# Reshaping a nanobody against a RelE/ParE toxin

Our target is a type II toxin-antitoxin system RelE/ParE family toxin from Nisaea, possibly just one domain of it. Our binder is a 117-residue nanobody.

Target sequence: MKWRLEIDARAAKELRTFPADIKARILRIGELLTEFGPENVGQPHVRHLKDKLWEIRASGRDGIGRALYFITEGRRIVILSVFIKKTRKAPDRETAKAIKRMLDHG

Starting design: QVQLAESGGGLVQPGGSLRLSCSASGGTSGIIVMGWYRQAPGKQRELVASILNNPKGPTNYADSVKGRFTISRDNVEKRVYLEMNNLKPEDTAVYYCNAFSTVGDYWGQGTQVTVSS

The two are predicted to dock like this:
Amino acid sequence: MKWRLEIDARAAKELRTFPADIKARILRIGELLTEFGPENVGQPHVRHLKDKLWEIRASGRDGIGRALYFITEGRRIVILSVFIKKTRKAPDRETAKAIKRMLDHG
Amino acid sequence: QVQLAESGGGLVQPGGSLRLSCSASGGTSGIIVMGWYRQAPGKQRELVASILNNPKGPTNYADSVKGRFTISRDNVEKRVYLEMNNLKPEDTAVYYCNAFSTVGDYWGQGTQVTVSS
């Protein structure tokens, strides 16, 4: 049974502005989730944040890229928001954005 | 920072076997997954097989090679093997070792596999 990786259109737009190395790493970790299943991909590459929300972490030359995602019906893994953060803690604003978008995907 | 060295390619008859080897040096930390990709002339590079760097070592294979190819890993040496059996002309390609880590995505130089009668 095959997992699918999807990206919210708004997150895709955000990702276009990322440094190429960080963007590639986010997408590659997303691919690992589909190749092996989310249960086989754990820390330090992904971590659970709250409820259904998870985080991909991707280090690059100019910072740490973060992609917030959730797992939903039909073996779908949906990237909801992406951001670059100089510190390790995810901003409350980005988490709230991801939760709003998650509701659009059901 | 990770250097990959491939070996084992060559010319073989249909139905034959080859074993590719890839060693990783430089960095011993942060490797998430190692695997093999291949690219035939005029085609996109495609995943052949991959193996996660965790204690269970789950594997993934392209449908076209399932049951014929086996990926395995030497945990101590950071070395990955691809055993290729029952080779077919459509397996002809340059095979690339890949290591994806927390800090980089690394590729070998490629090794040619040619399956020809």

Numbering runs sequentially along each chain, without any antibody scheme. Nothing here is measured: the structures are predicted, and each change's effect is inferred from them.

The starting design sits against a mostly helical patch. In its CDR1, I32 rests on the target's loop residue H45, and V33 on target L32 and F36. Binder L52 in CDR2 and N60 in the framework also meet target F36, while binder P58 lies against target N40. In CDR3, F100 leans on target R25 and R28.

Each round changes the working design, the best so far. Residues belong to the binder unless called the target's.

## Round 1

V33 lies on target L32 and F36, and F100 on target R25 and R28. Does V33R+F100W, written here as V33->R + F100->W, retain less affinity than the start?

No, it is predicted to hold more, and becomes the working design. R33 keeps valine's contacts and adds a salt bridge to target E35, while W100 covers target R28 and L32. The backbone at 101 and 102 now hydrogen-bonds to target R28. Arginine plausibly suits this spot by offering both a greasy stem and a charged tip, though either change could be responsible.

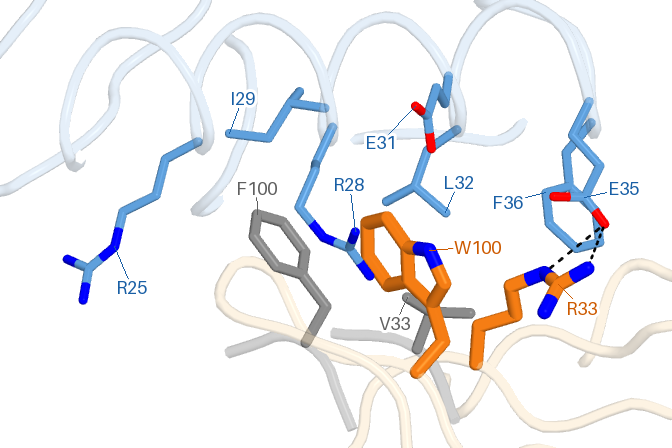
V33->R + F100->W near target R28, L32, E35 and F36, with old side chains gray, new ones orange and target residues blue. These views use one predicted model apiece and draw its polar contacts as dashes; only those that persist from model to model count as bonds in the text.

## Round 2

I51 in CDR2 grazes target F36, and the backbone of S101 bonds to target R28. Does I51->W + S101->T damage binding?

It does; predicted binding suffers badly, and no reliable pose emerges. Position 51 usually faces a nanobody's core, so tryptophan may disrupt the loop's support.

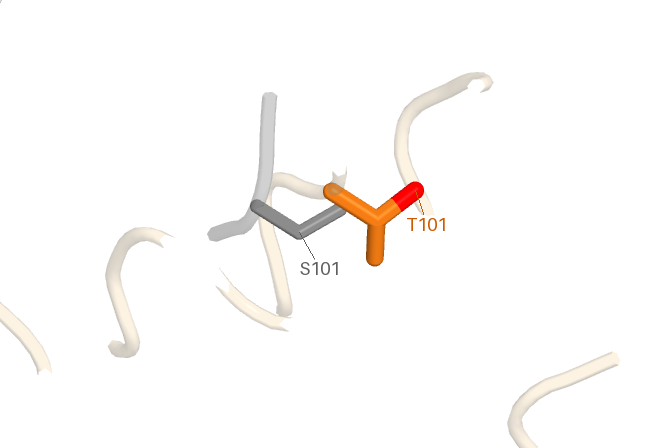
S101->T, with no target residue near enough to draw.

## Round 3

S50 hydrogen-bonds to target E35. Target R28 receives backbone bonds from S101 and G104 and a salt bridge from D105. Does S50->W + S101->T + G104->V + D105->E make a better or a worse binder?

A far worse one by prediction, with no dependable placement. Tryptophan may crowd serine's niche, or valine may restrict a bend that glycine allows.

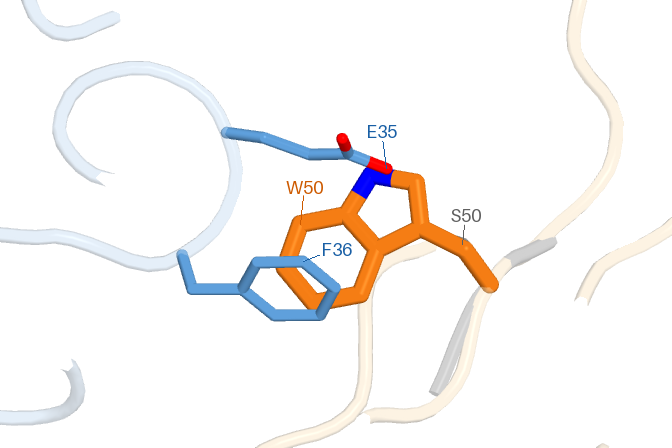
S50->W laid onto the earlier pose, beside target E35 and F36.

## Round 4

N54 brushes target N40. S101 and T102 make backbone bonds to target R28, and T102 also touches target I29. How would N54->T + S101->T + T102->D change engagement?

It strengthens modelled engagement, and all three are carried forward. T54 makes no lasting contact, T101 keeps its bond, and D102 turns to target R25, lying against it and bonding through its backbone. W100 also reaches target E31. An acid near two arginines is a plausible gain. Since S101->T is tolerated here, its companions look likelier to explain the previous two failures.

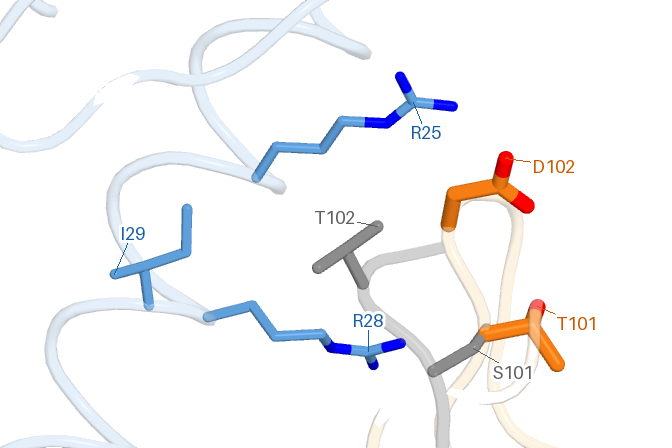
T102->D + S101->T beside target R25, R28 and I29.

## Round 5

S50 bonds to target E35 and touches target F36, which T59 only skims. Is S50->R + T59->H bad news?

Yes, predicted binding falls. H59 stays peripheral, while R50 lies on target E35 and F36 and bonds to the glutamate's backbone without forming a salt bridge. R33 loses target L32, and N60 loses target F36, suggesting that the longer side chain displaces its neighbors.

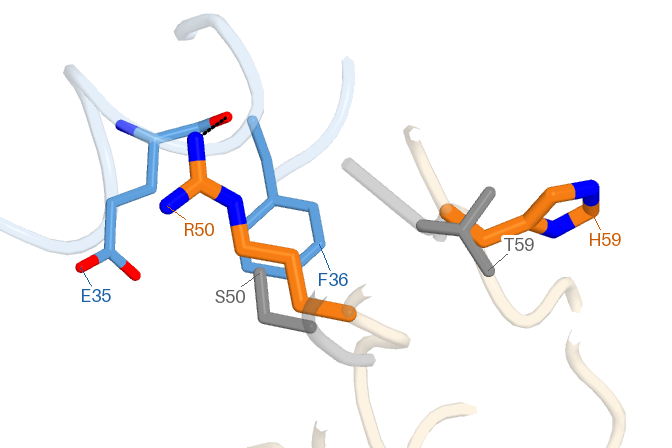
S50->R + T59->H beside target E35 and F36.

## Round 6

R33 pairs with target E35 and covers target L32 and F36; V103 just reaches target R25. What does R33->H + V103->L do to the strength of the complex?

It weakens the modelled complex greatly. L103 remains marginal. H33 keeps the hydrophobic contacts and hydrogen-bonds to target R28 and E35, but the salt bridge disappears, as does T101's bond to target R28. A mostly neutral histidine seems a poor substitute for a full charge.

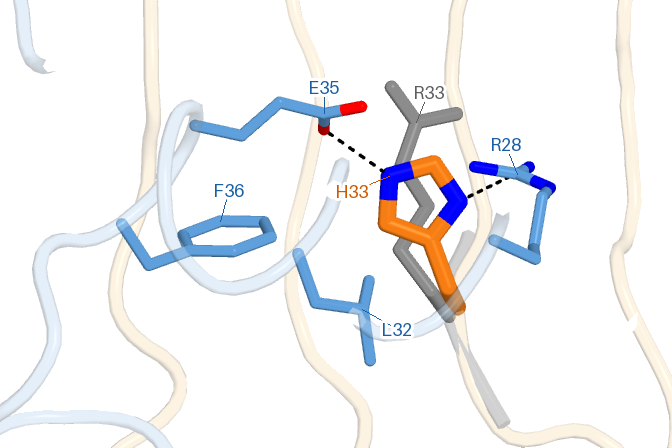
R33->H among target R28, L32, E35 and F36.

## Round 7

R33 and D105 form salt bridges with target E35 and R28 respectively, and I51 grazes target F36. Does R33->I + I51->T + D105->N retain less affinity?

Yes, far less is predicted. I33 touches only target F36, T51 has no stable contact, and N105 makes a hydrogen bond to target R28. The binder shifts, pulling L52 off target L32 and F36. Losing both charge pairs may remove what holds it in register.

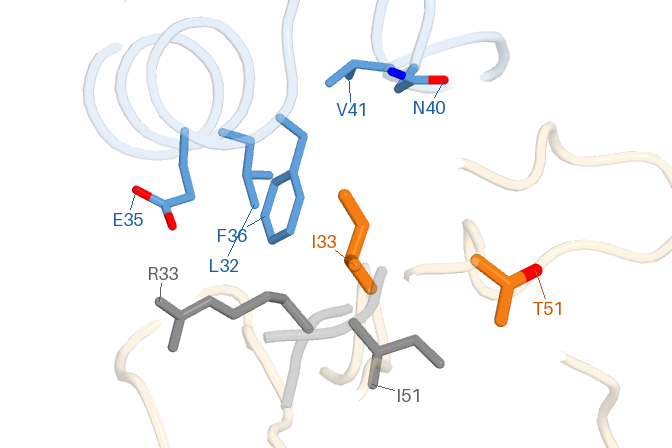
R33->I + I51->T near target L32, E35 and F36.

## Round 8

I32 rests on target R28 and H45, and V103 skims target R25. N53 and P55 have no consistent partner. Does I32->F + N53->D + P55->R + V103->D damage binding?

It doesn't; predicted binding is about level, and the working design stays. F32 adds target L32 and D53 bonds to target H45, while R55 and D103 find no partner. T101 loses its bond to target R28, so gains and losses may cancel.

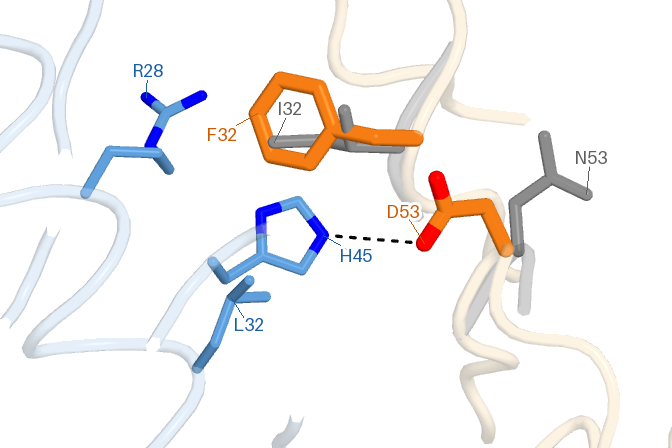
I32->F + N53->D beside target R28, L32 and H45.

## Round 9

W100 spans target R28, E31 and L32. That arginine also takes T101's backbone bond and D105's salt bridge. Is the binder better or worse with W100->F + T101->S + D105->N?

Worse, in the prediction. F100 misses target E31, S101 gives up the backbone bond, and N105 offers target R28 only a neutral hydrogen bond. Several small losses in CDR3 probably add up.

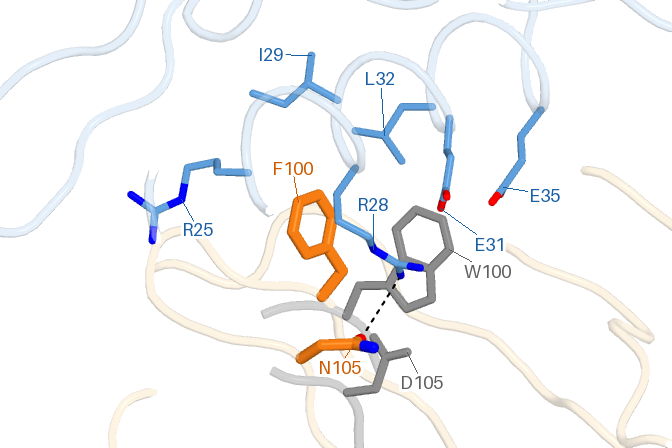
W100->F + D105->N near target R28, E31 and L32.

## Round 10

S50 meets target E35 and F36, and T101 bonds to target R28. How would S50->K + T101->K change engagement?

It sharply weakens computed engagement, leaving no trustworthy pose. Like tryptophan and arginine, lysine may be too large at 50, and K101 would bring positive charge toward the target's arginines.

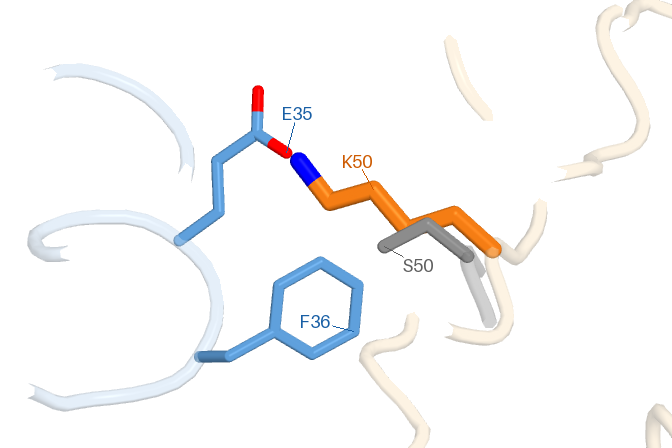
S50->K beside target E35 and F36.

## Round 11

R33 bridges to target E35 and shares target L32 and F36 with L52, which also touches target V41. D102 sits on target R25. Is R33->L + L52->D + D102->W bad news?

Yes, very bad for predicted binding, and no convincing pose appears. Any of the three could be responsible: a salt bridge goes, a charge enters a hydrophobic patch, and a bulky ring replaces an acid beside arginine.

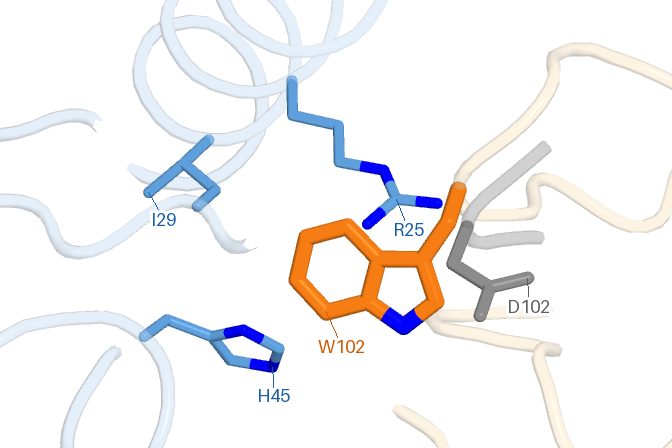
D102->W laid onto the earlier pose, near target R25, I29 and H45.

## Round 12

L52 nestles among target L32, F36 and V41, with I51 at the fringe. G104 brushes target R28, and D105 pairs with it. What does I51->D + L52->K + G104->L + D105->S do to the complex?

It is predicted to weaken it severely, with no settled placement. Burying charges at two hydrophobic positions is a likely cost, though the CDR3 changes may contribute.

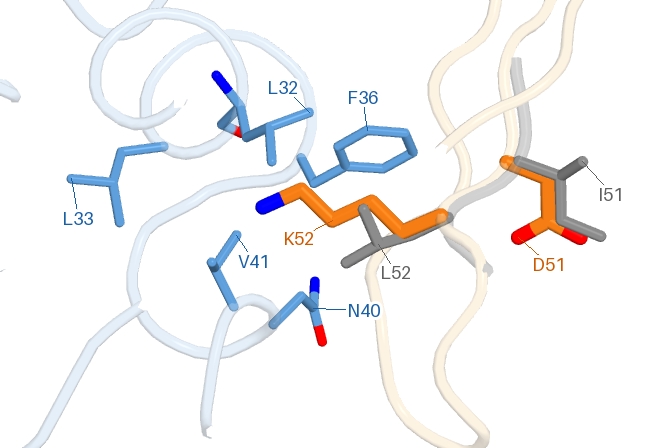
L52->K + I51->D laid onto the earlier pose, near target L32, F36 and V41.

## Round 13

I51 skims target F36, P58 lies on target N40, and D105 pairs with target R28. Does I51->V + P58->L + D105->N retain less affinity?

Yes, it is expected to retain less. V51 and L58 repeat the old contacts, while N105 hardly reaches target R28. The salt bridge is probably lost with nothing to compensate.

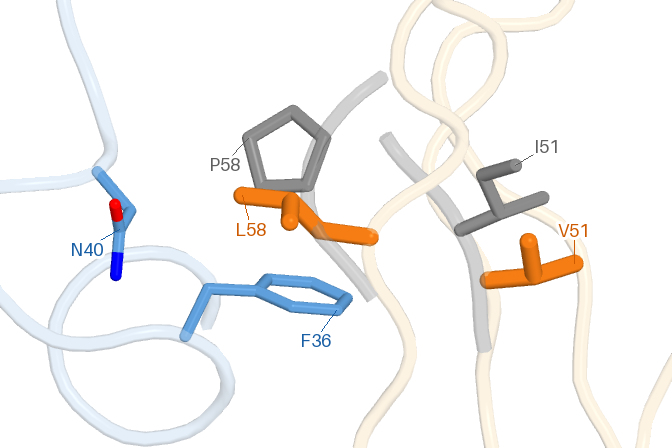
P58->L + I51->V beside target F36 and N40.

## Round 14

R33 holds target L32, E35 and F36, and W100 covers target R28, E31 and L32. T54 and P55 make no regular contact. Does R33->V + T54->N + P55->R + W100->F damage binding?

It does; modelled binding suffers greatly. V33 cannot pair with target E35, F100 returns to target R25 and R28, and L52 loses target L32. N54 and R55 add little. Undoing both round 1 changes probably forfeits their benefit.

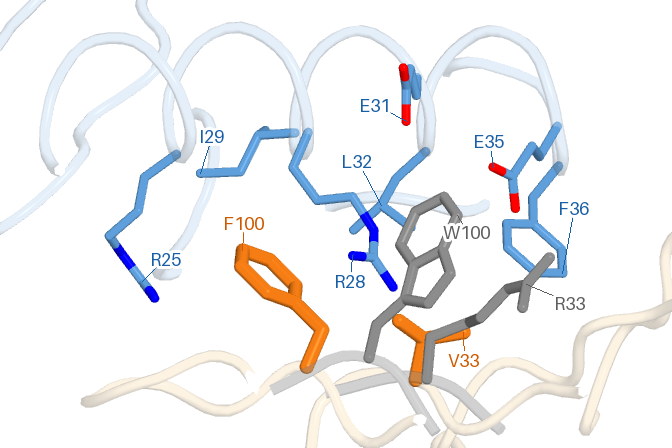
W100->F + R33->V among target R25, R28, L32, E35 and F36.

## Round 15

I32 touches target R28 and H45, and P58 target N40. W100 covers target R28, E31 and L32, and D105 pairs with that arginine. Does I32->Y + P58->S + W100->F + D105->N give a better or a worse binder?

A better one by prediction, and it becomes the working design. Y32 spreads across target R28, I29, L32 and H45. S58 bonds to target N40's backbone, and K56 to target E39's. F100 keeps all of tryptophan's partners. N105 lets go of target R28, but the backbones of D102 and V103 now bond to it, replacing T101.

W100->F and D105->N both appeared in losing variants, so the broader ring at 32 and the new hydrogen bonds are likelier sources of the gain, although none is tested alone.

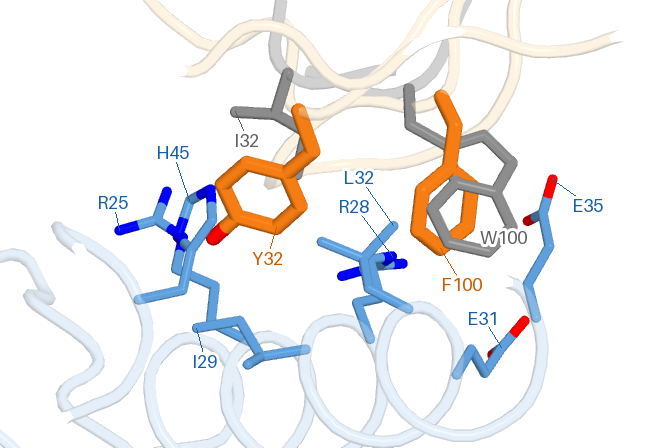
I32->Y + W100->F among target R28, I29, E31, L32 and H45.

## Round 16

L52 sits among target L32, F36 and V41, and T54 brushes the target from V41 to H45. D102 forms a salt bridge with target R25 and backbone bonds with target R25 and R28; G104 grazes the latter. How would L52->I + T54->W + D102->Y + G104->E change engagement?

It greatly weakens predicted engagement, and the pose becomes uncertain. Tyrosine cannot keep the salt bridge, and added bulk or altered branching may spoil the fit.

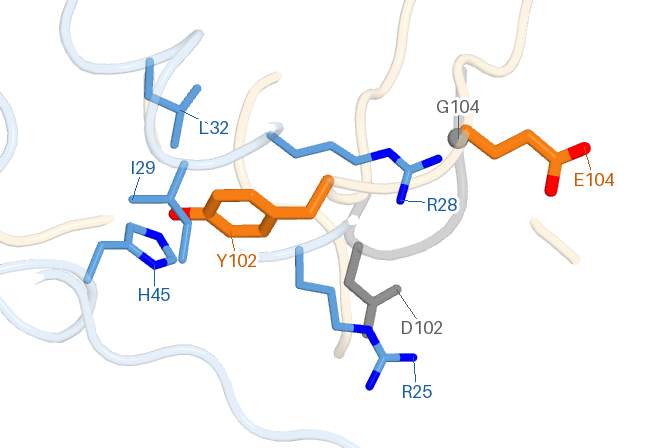
D102->Y + G104->E laid onto the earlier pose, near target R25 and R28.

## Round 17

R33 holds target L32 and E35, K56 and S58 bond to the backbone of target E39 and N40, and N105 is unengaged. Is R33->T + K56->G + S58->P + N105->D bad news?

Yes, predicted binding drops steeply. D105 regains its salt bridge with target R28, but T33 touches only target F36, and G56 and P58 lose the hydrogen bonds. The binder shifts, drawing Y32 off target R28 and I29. The restored charge pair apparently cannot replace the lost anchors.

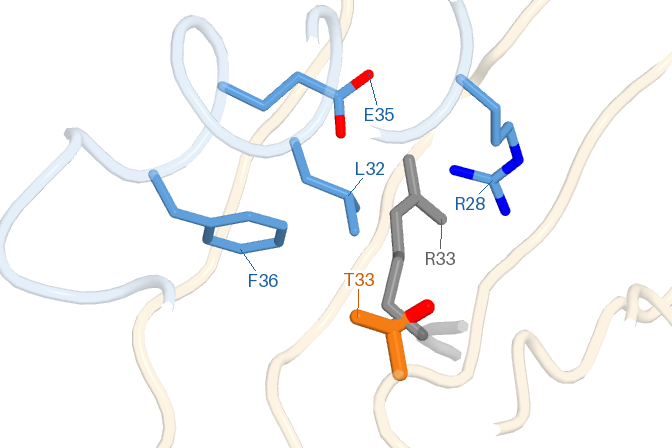
R33->T near target R28, L32, E35 and F36.

## Round 18

L52 contacts target L32, F36 and V41, and S58 bonds to target N40. T59 and T101 lightly touch target F36 and R28 respectively. What does L52->E + S58->R + T59->S + T101->L do to the complex?

It weakens the computed complex drastically, leaving no credible pose. Glutamate probably suits the hydrophobic patch poorly, and arginine may not fit where serine approaches the target's backbone.

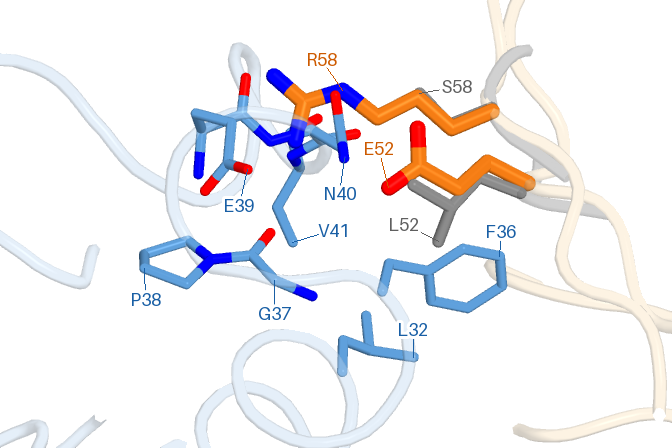
L52->E + S58->R laid onto the earlier pose, near target L32, F36, N40 and V41.

## Where does that leave us?

The best design comes from round 15. It has a confidently modelled interface and is predicted to bind far better than the start. It carries I32->Y + V33->R + N54->T + P58->S + S101->T + T102->D + D105->N, with position 100 back to phenylalanine.

Final design: QVQLAESGGGLVQPGGSLRLSCSASGGTSGIYRMGWYRQAPGKQRELVASILNTPKGSTNYADSVKGRFTISRDNVEKRVYLEMNNLKPEDTAVYYCNAFTDVGNYWGQGTQVTVSS

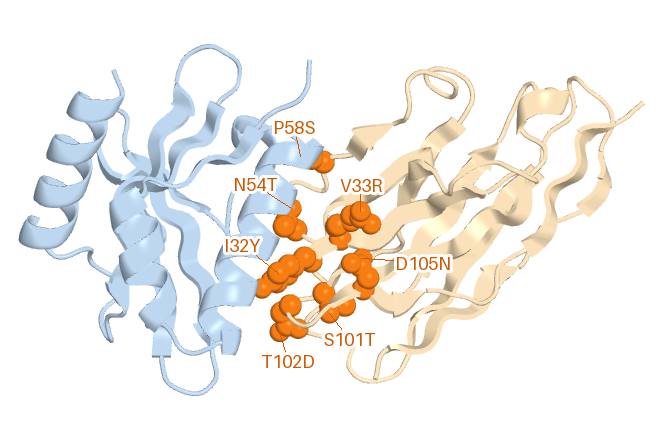
The final complex, with the target pale blue, the binder pale orange and side chains that differ from the start as orange spheres.

So what does this target want? The predictions favor arginine at binder 33, paired with target E35, beside a small hydrogen-bonding serine at 50. They favor leucine at 52 against target L32, F36 and V41, with aromatic rings at 32 and 100 covering target R28 and L32. At the edges, they favor serine at 58 and lysine at 56 bonding to the target's backbone, aspartate at 102 facing target R25, and a CDR3 backbone that bonds to target R28. The acid at 105 appears dispensable when other contacts compensate.

They disfavor replacing R33, enlarging S50 or G104, disturbing I51, charging position 52 and putting a bulky ring at 102. Because the changes always come in groups, these preferences remain inferences, best supported where the pattern repeats, as at 33, 50 and 52.